The surface that the binder covers on its target, a bacterial NusG-like N-terminal domain-containing protein, is made up of several strands, the side of a helix and the adjoining loops. The binder is a 78-residue minibinder with two helices joined by a loop. All structures, contacts and outcomes described here come from computational modelling, and none has been tested in the laboratory.

Target sequence: MRSALCEVLKMNLWYVIQTKPKRETVADSYLSTKGVEIFSPLIESFTTRNGRMGKELKPLFPGYIFGKFDLEQNYPLVRWGRGVKNVLGFGGYPISISDEVVEVIKERTDTQGIVRIKQKFKPNDVIRIKTGPLKDLLGIFERWASDNERVRVLLNLIGYQPAVEIHYSMIEKVA

Starting binder sequence: QEKRRRRRDRRRDKLMKILRKQFREAKEQFKIRMEFKPKNKKNDEERKERYKEFLEELRKYIIEIFKLLLKVLKILFQ

Co-folded model of the target and the binder:
Amino acid sequence: MRSALCEVLKMNLWYVIQTKPKRETVADSYLSTKGVEIFSPLIESFTTRNGRMGKELKPLFPGYIFGKFDLEQNYPLVRWGRGVKNVLGFGGYPISISDEVVEVIKERTDTQGIVRIKQKFKPNDVIRIKTGPLKDLLGIFERWASDNERVRVLLNLIGYQPAVEIHYSMIEKVA
Amino acid sequence: QEKRRRRRDRRRDKLMKILRKQFREAKEQFKIRMEFKPKNKKNDEERKERYKEFLEELRKYIIEIFKLLLKVLKILFQ
């Protein structure tokens, strides 16, 4: 019984969903469970606590996730969904975003939707320790460790150049 | 060195094309919405006031989208 007109009116488009603060995961889970296609990109954030490096995932766009859905069929479900503050638009009417915007973001994420930022280092690059008990010490990048996450660095201490292995996020290239 | 700068310029141009397309499509979606809105107001001053409200809402939308796309640009150039 579906007519060609009914099929033409069904349009699954991407929208920007504004979430309540720190409720991106709540909104993602709720809407995904209800069958809405959600893209909620994350970024790796590295922290140190008592000199130990911790890894956590944070929303790439705090307060925003992306949803692909048909506005006419799904707007109330999305708009009043758990963790949702609004659907971005104006005049009470949501405005879709182009697929190309979402695709550009997805190109920078892995299959899990995570952005990982790695600096490129070359042997003998001068580096500085950004954080931790060795903060602000200078050294020379030697090579990547076998896990491709830690770096071997030769620190420049007075009369002594020890090698240390630290996470790449703890160093920065000196210009 | 110059090859890296040329790659950054191409990525920036691609993103600017996408941004322009997004704003054009947003304007078109709004024009369609305004054409379907019934006009039961006969006062020209009410039409001018609604148009001013529309422009302010469009400005707010553009600002929010620009903030998101600016972060996308920063990701592309890291």
């Amino acid at each position: 019984m579906r007519s060609a007109l009914c099929e033409v009116l069904k349009m699954n488009l991407w929208y920007v969903i504004q979430t309540k603060p720190k409720r991106e995961t709540v909104a993602d889970s709720y809407l995904s469970t209800k069958g809405v296609e959600i893209f909620s990109p994350l970024i790796e954030s590295f922290t140190t606590r008592n000199g130990r490096m911790g890894k956590e995932l944070k929303p790439l766009f705090p307060g925003y996730i992306f949803g692909k859905f048909d506005l006419e069929q799904n707007y109330p479900l999305v708009r009043w969904g758990r963790g949702v503050k609004n659907v971005l638009g104006f005049g009470g009417y949501p405005i879709s975003i182009s697929d190309e915007v979402v695709e550009v973001i997805k190109e920078r994420t892995d299959t899990q939707g995570i952005v990982r930022i790695k600096q490129k280092f070359k042997p003998n690059d001068v580096i500085r320790i950004k954080t931790g008990p060795l903060k602000d010490l200078l050294g020379i990048f030697e090579r990547w460790a076998s896990d491709n996450e830690r770096v071997r660095v030769l620190l420049n201490l007075i009369g002594y150049q020890p090698a240390v292995e630290i996470h790449y996020s703890m160093i920065e290239k000196v210009a | 060195q110059e090859k890296r700068r040329r790659r950054r310029d191409r990525r920036r141009d691609k993103l600017m094309k996408i941004l322009r397309k997004q704003f054009r499509e947003a304007k078109e979606q709004f024009k369609i919405r305004m054409e379907f809105k019934p006009k039961n107001k006969k006062n020209d001053e009410e039409r001018k006031e609604r148009y001013k409200e529309f422009l302010e809402e469009l400005r707010k939308y553009i600002i929010e989208i620009f903030k998101l796309l600016l972060k996308v640009l920063k990701i592309l150039f890291q």

Each mutant is built on, and compared with, the best design so far, called the reference. The first reference is the starting design, which cannot be placed on the target with confidence.

Gln22Arg, in the binder's first helix, is predicted to be damaging. It exchanges a neutral amide for a longer, positively charged side chain. With neither residue does the binder settle into a reliable position, so no contact can explain the decline.

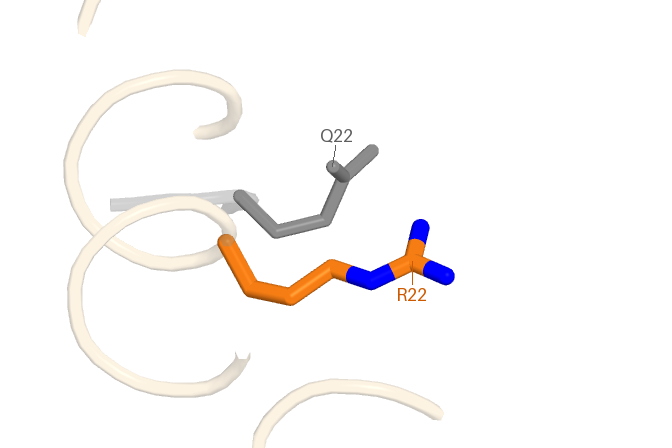
Gln22Arg, with the old binder laid onto the new pose and no target residue near enough to draw; in the close-ups the old side chain is gray, the new one orange and target residues blue. These views use one predicted model apiece and draw its polar contacts as dashes; the description keeps to bonds found in a majority of the models.

Lys71Tyr, in the second helix, is also predicted to be damaging. An aromatic ring replaces a flexible, charged chain, but the binder's placement stays uncertain and the cause is unclear. The starting design remains the reference.

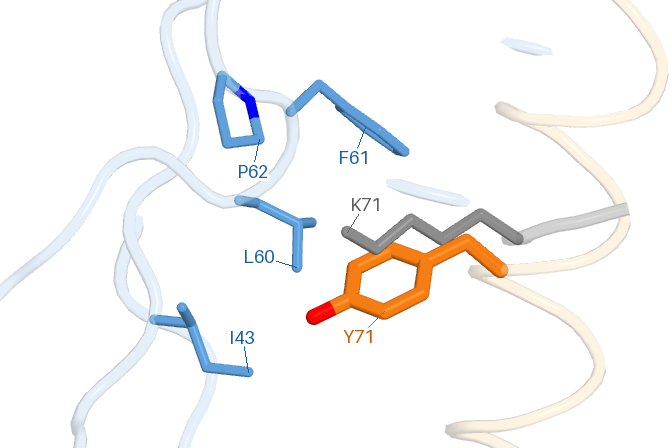
Lys71Tyr, with target residues Ile43, Leu60, Phe61 and Pro62.

The mutant combining Glu25Tyr, Lys37His and Ile75Val is predicted to be strongly advantageous, and the binder now takes up a defined position. Tyr25, in the first helix, lies against the target's Ile95, while Val75, near the end of the second helix, meets the target's Ile117. His37, in the connecting loop, makes no lasting contact. A ring plausibly suits an isoleucine neighbour better than a carboxylate does, although the gain cannot be assigned to any one substitution. All three are carried forward in the new reference.

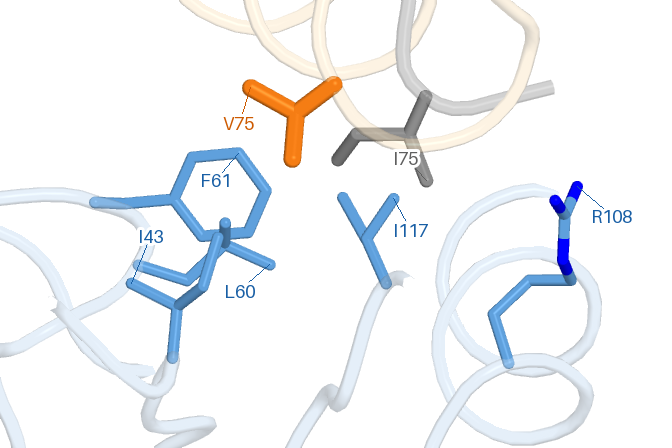
Ile75Val, with target residues Ile43, Leu60, Phe61, Arg108 and Ile117.

For Gln29Met, which puts a nonpolar side chain in place of an amide in the first helix, the predicted effect is damaging. Gln29 has no persistent contact with the target in the reference, yet the mutant loses its defined position. The contacts do not account for this, and Gln29 stays.

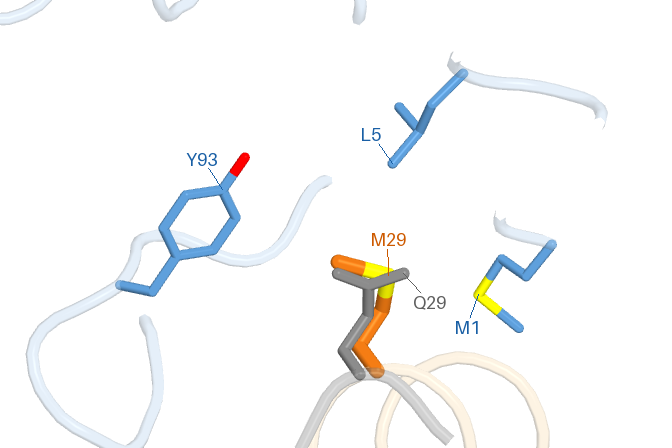
Gln29Met, with target residues Met1, Leu5 and Tyr93.

Together, Tyr61Phe and Val72Leu are predicted to be severely damaging. Both lie in the second helix, where Tyr61 rests against the target's Leu88, Gly89, Phe90 and Ile95, and Val72 against the target's Phe61 and Ile105. The mutant can no longer be placed reliably. Removing the hydroxyl or crowding the valine's site with a larger side chain could be responsible, and this pair does not distinguish between them.

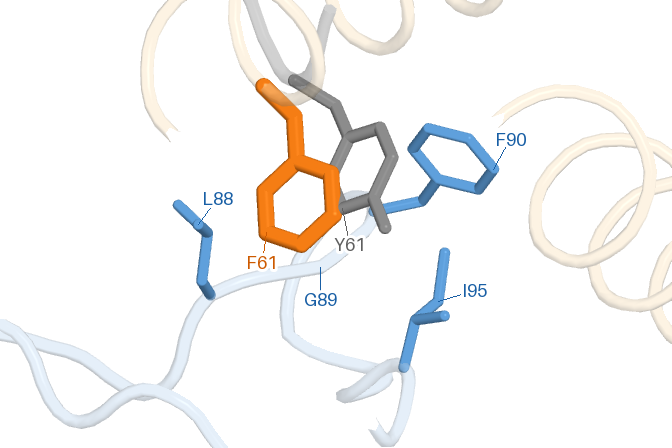
Tyr61Phe, with the mutant laid onto the earlier design's pose beside target residues Leu88, Gly89, Phe90 and Ile95.

Glu64Trp with Phe77Glu is likewise predicted to be highly damaging. In the reference, the binder's Glu64 hydrogen-bonds to the target's Tyr64 and touches Leu88, and the binder's Phe77 covers the target's Val104. No dependable arrangement survives these changes to the second helix. Tryptophan may be too bulky for its site, and glutamate is a poor partner for an exposed valine.

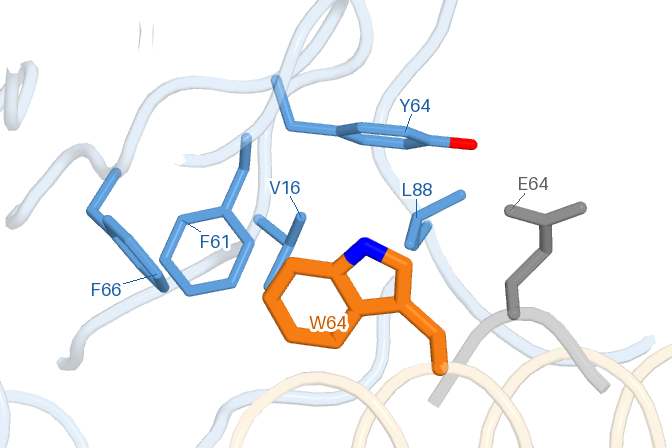
Glu64Trp, with target residues Val16, Phe61, Tyr64, Phe66 and Leu88.

The pair Arg11Phe and Glu64Ile is predicted to be advantageous. Arg11, in the first helix, sits close to the like charge of the target's Arg108, whereas Phe11 packs against that arginine and Val104. Ile64 gives up the hydrogen bond to the target's Tyr64 and instead makes nonpolar contact with it, still touching Leu88. Elsewhere, the binder's Lys14 gains a salt bridge to the target's Glu107, and its Leu15 and Ile18 reach Val104, while the second helix loses contacts with the target's Val16, Gly89 and Ile105. Relief of repulsion and better hydrophobic matching may both contribute. This mutant becomes the reference.

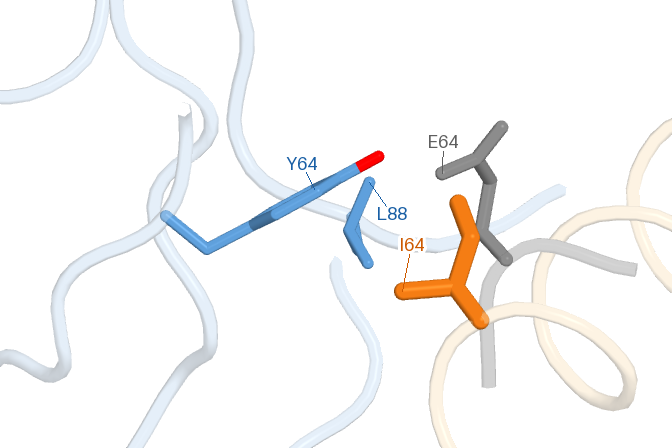
Glu64Ile, with target residues Tyr64 and Leu88.

A strongly damaging effect is predicted for Ile64Thr, Leu68Val and Gln78Ser in combination. The local partners hardly change: Thr64 still meets the target's Tyr64 and Leu88, Val68 still meets its Phe61, and the terminal Ser78 grazes Ile117, as the glutamine does along with Gln119. The binder's Ile18, however, loses contact with the target's Val104. All three side chains are smaller, and those at 64 and 68 probably fill the space against the aromatic rings less well. The reference is unchanged.

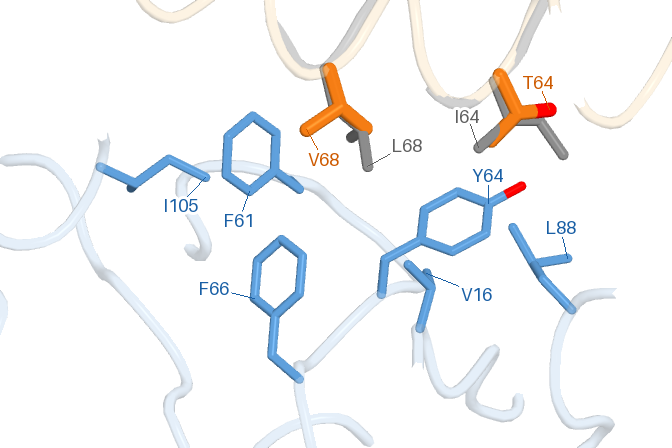
Leu68Val and Ile64Thr, with target residues Val16, Phe61, Tyr64, Phe66, Leu88 and Ile105.

The mutant carrying Tyr25Phe, Arg33Met and Val72Asp is predicted to be very damaging, and its position on the target becomes uncertain. In the reference, Tyr25 touches the target's Ile95, and Arg33, further along the first helix, hydrogen-bonds to the backbone of the target's Phe90, Tyr93 and Pro94 while lying against the Phe90 and Tyr93 side chains. Methionine cannot reproduce those bonds. Asp72, meanwhile, brings a charge to a site bordered by the target's Phe61 and Ile105. Either change is a plausible cause, and the missing hydroxyl at 25 cannot be excluded.

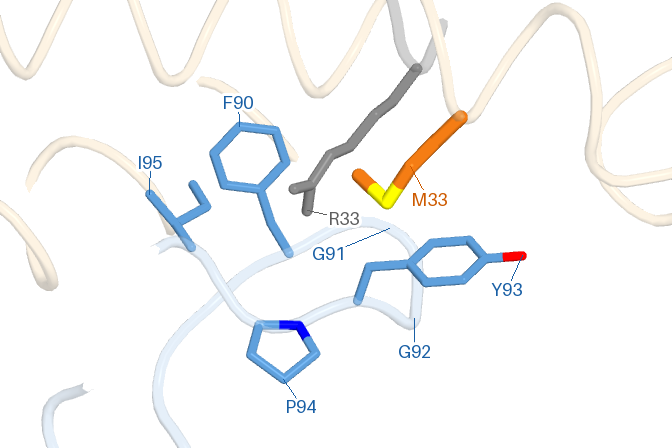
Arg33Met, with the mutant laid onto the earlier design's pose beside target residues Phe90, Gly91, Gly92, Tyr93, Pro94 and Ile95.

Gln1Tyr and Tyr25Leu are jointly predicted to be damaging. At the binder's amino terminus, where glutamine has no lasting partner, tyrosine only brushes the target's Ala175. Leu25 contacts the target's Ser98 in place of Ile95. The binder's Gln29 and Tyr61 gain hydrogen bonds to the target's Ser96, but its Val72 and Phe77 lose contact with the target's Phe61 and Arg108, respectively. The new bonds apparently do not make up for the altered packing, and the mutant is set aside.

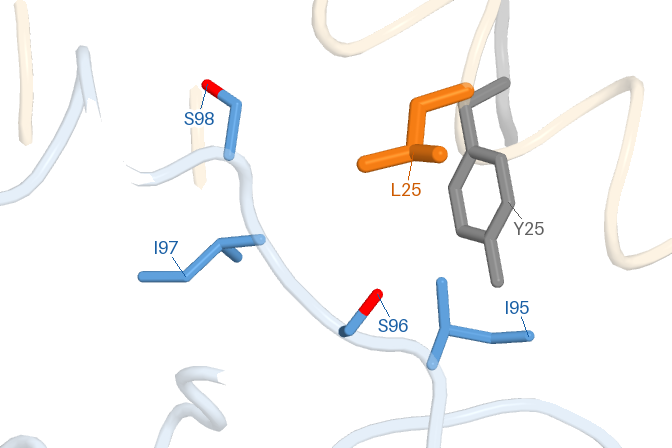
Tyr25Leu, with target residues Ile95, Ser96, Ile97 and Ser98.

On its own, Tyr61Phe is predicted to be advantageous. The binder's Phe61 keeps the tyrosine's contact with the target's Ile95 and adds Leu88, suggesting that a ring without a hydroxyl sits more comfortably among these aliphatic side chains. The binder's Tyr25 shifts from Ile95 onto the target's Ser96, Ile97 and Ser98, while its Arg33 and Phe54 lose contact with Phe90 and Gly91, respectively. The result casts suspicion on Val72Leu in the earlier pair, although the background has changed since then. Phe61 joins the reference.

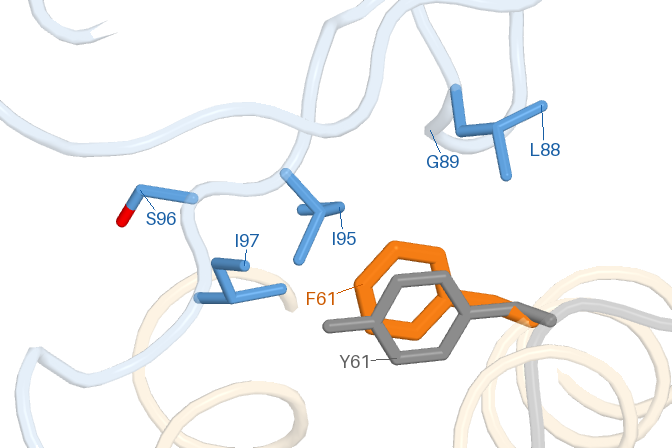
Tyr61Phe, with target residues Leu88, Gly89, Ile95, Ser96 and Ile97.

Combining Gln29Met with Leu58Met is predicted to be severely damaging. The binder's Gln29 now lies against the target's Ile95 and Ser96 and hydrogen-bonds to both the side chain and the backbone of the serine. Met29 only skims Ile95, and the nearby Tyr25 loses the target's Ile97 and Ser98. Met58, in the second helix, makes fuller contact with the target's Phe90 than leucine does. The lost hydrogen bonds are a likely contributor, though they cannot explain why Met29 also fared poorly before those bonds appeared.

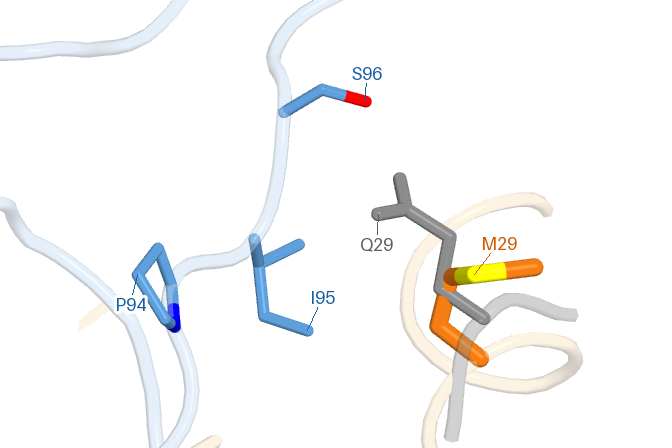
Gln29Met, with target residues Pro94, Ile95 and Ser96.

The prediction for Gln29Leu with Phe54Val is again strongly damaging, and this time no reliable placement remains. Leucine cannot form the glutamine's hydrogen bonds to the target's Ser96, and valine, in the second helix, removes a ring that rests on the target's Phe90. Their effects cannot be separated, but every mutant with a nonpolar residue at 29 has fallen below its reference. Gln29 and Phe54 are retained.

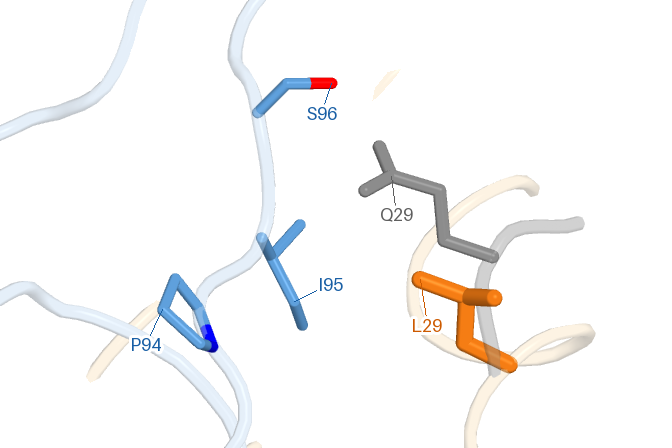
Gln29Leu, with target residues Pro94, Ile95 and Ser96.

Leu68Met paired with Leu76Gln, both in the second helix, is predicted to be advantageous. Met68 preserves the leucine's contacts with the target's Phe61 and Phe66 and also reaches Tyr64, as a longer, flexible side chain might among aromatic rings. Gln76 lies against the target's Arg108, as Leu76 does, and adds a hydrogen bond to it. The binder's Gln22 gains contact with the target's Val101, its Val72 exchanges the target's Phe61 for Arg108, and its Val75 leaves Ile43. Either substitution may supply the benefit, and both pass into the reference.

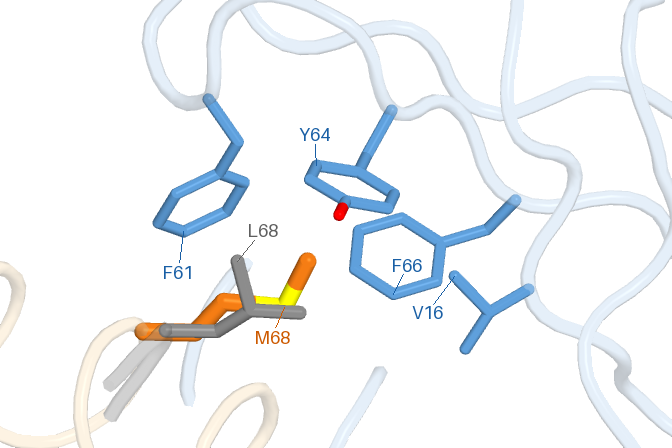
Leu68Met, with target residues Val16, Phe61, Tyr64 and Phe66.

Lys14Arg and Gln78Asn together are predicted to be tolerated, with essentially no net change. Arg14 maintains the lysine's salt bridge to the target's Glu107, and Asn78 gives up only a glancing contact with Ile117. The binder's Arg33 and Phe54 regain the target's Phe90 and Gly91, respectively, while Leu58 loses Phe90. Such conservative changes appear to leave the interface chemistry intact, and the reference stands.

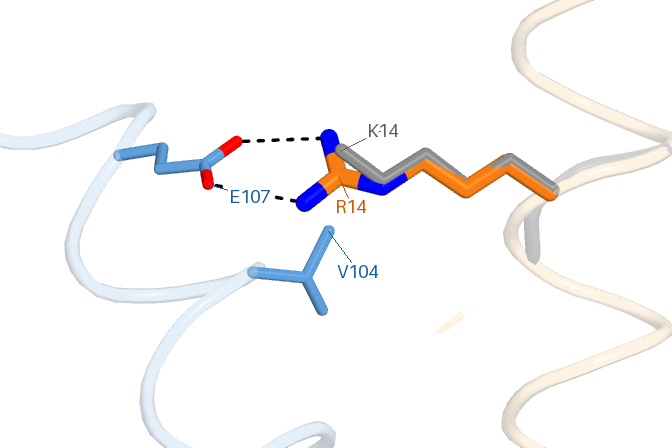
Lys14Arg, with target residues Val104 and Glu107.

The best design is therefore the reference carrying Arg11Phe, Glu25Tyr, Lys37His, Tyr61Phe, Glu64Ile, Leu68Met, Ile75Val and Leu76Gln. It is predicted to be far better than the starting design, with a confidently modelled interface.

Its sequence is: QEKRRRRRDRFRDKLMKILRKQFRYAKEQFKIRMEFHPKNKKNDEERKERYKEFLEELRKFIIIIFKMLLKVLKVQFQ

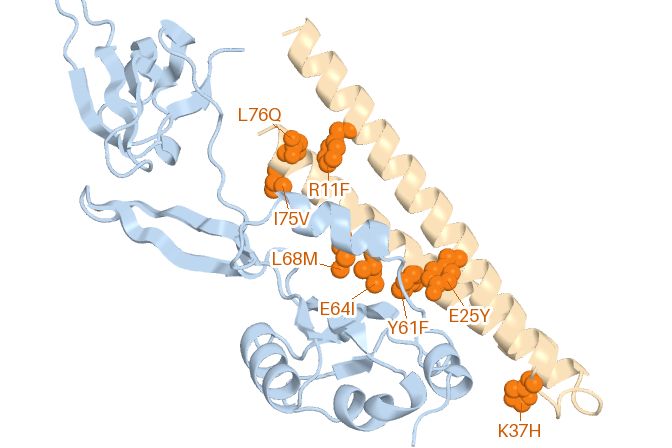
The whole final complex, with the target pale blue, the binder pale orange and side chains that differ from the start as orange spheres.

For this target, the predictions favor a well-filled hydrophobic centre. The binder's second helix supplies phenylalanine at 61 against the target's Leu88, Ile95 and Ile97, isoleucine at 64 against Tyr64 and Leu88, and methionine at 68 against the target's Phe61, Tyr64 and Phe66. Aliphatic residues at 65, 72 and 75 cover the target's Val101, Ile105 and Val115. The binder's Phe11, Leu15 and Ile18 gather around the target's Val104, and its Phe30, Phe54 and Leu58 around Phe90.

Around this centre, the modelled interface favors matched polar groups: a positive charge at 14 for the target's Glu107, lysine at 21 for Glu100, glutamines at 22 and 29 and tyrosine at 25 for the loop from Ser96 to Ser98, lysine at 71 for the Leu60 backbone, and glutamine at 76 for Arg108. The predictions argue most consistently against a nonpolar residue at 29. More tentatively, since these changes were made in combination, they argue against a positive charge at 11 beside the target's Arg108, small side chains at 54, 64 and 68, tryptophan at 64, and replacing Val72 with leucine or aspartate.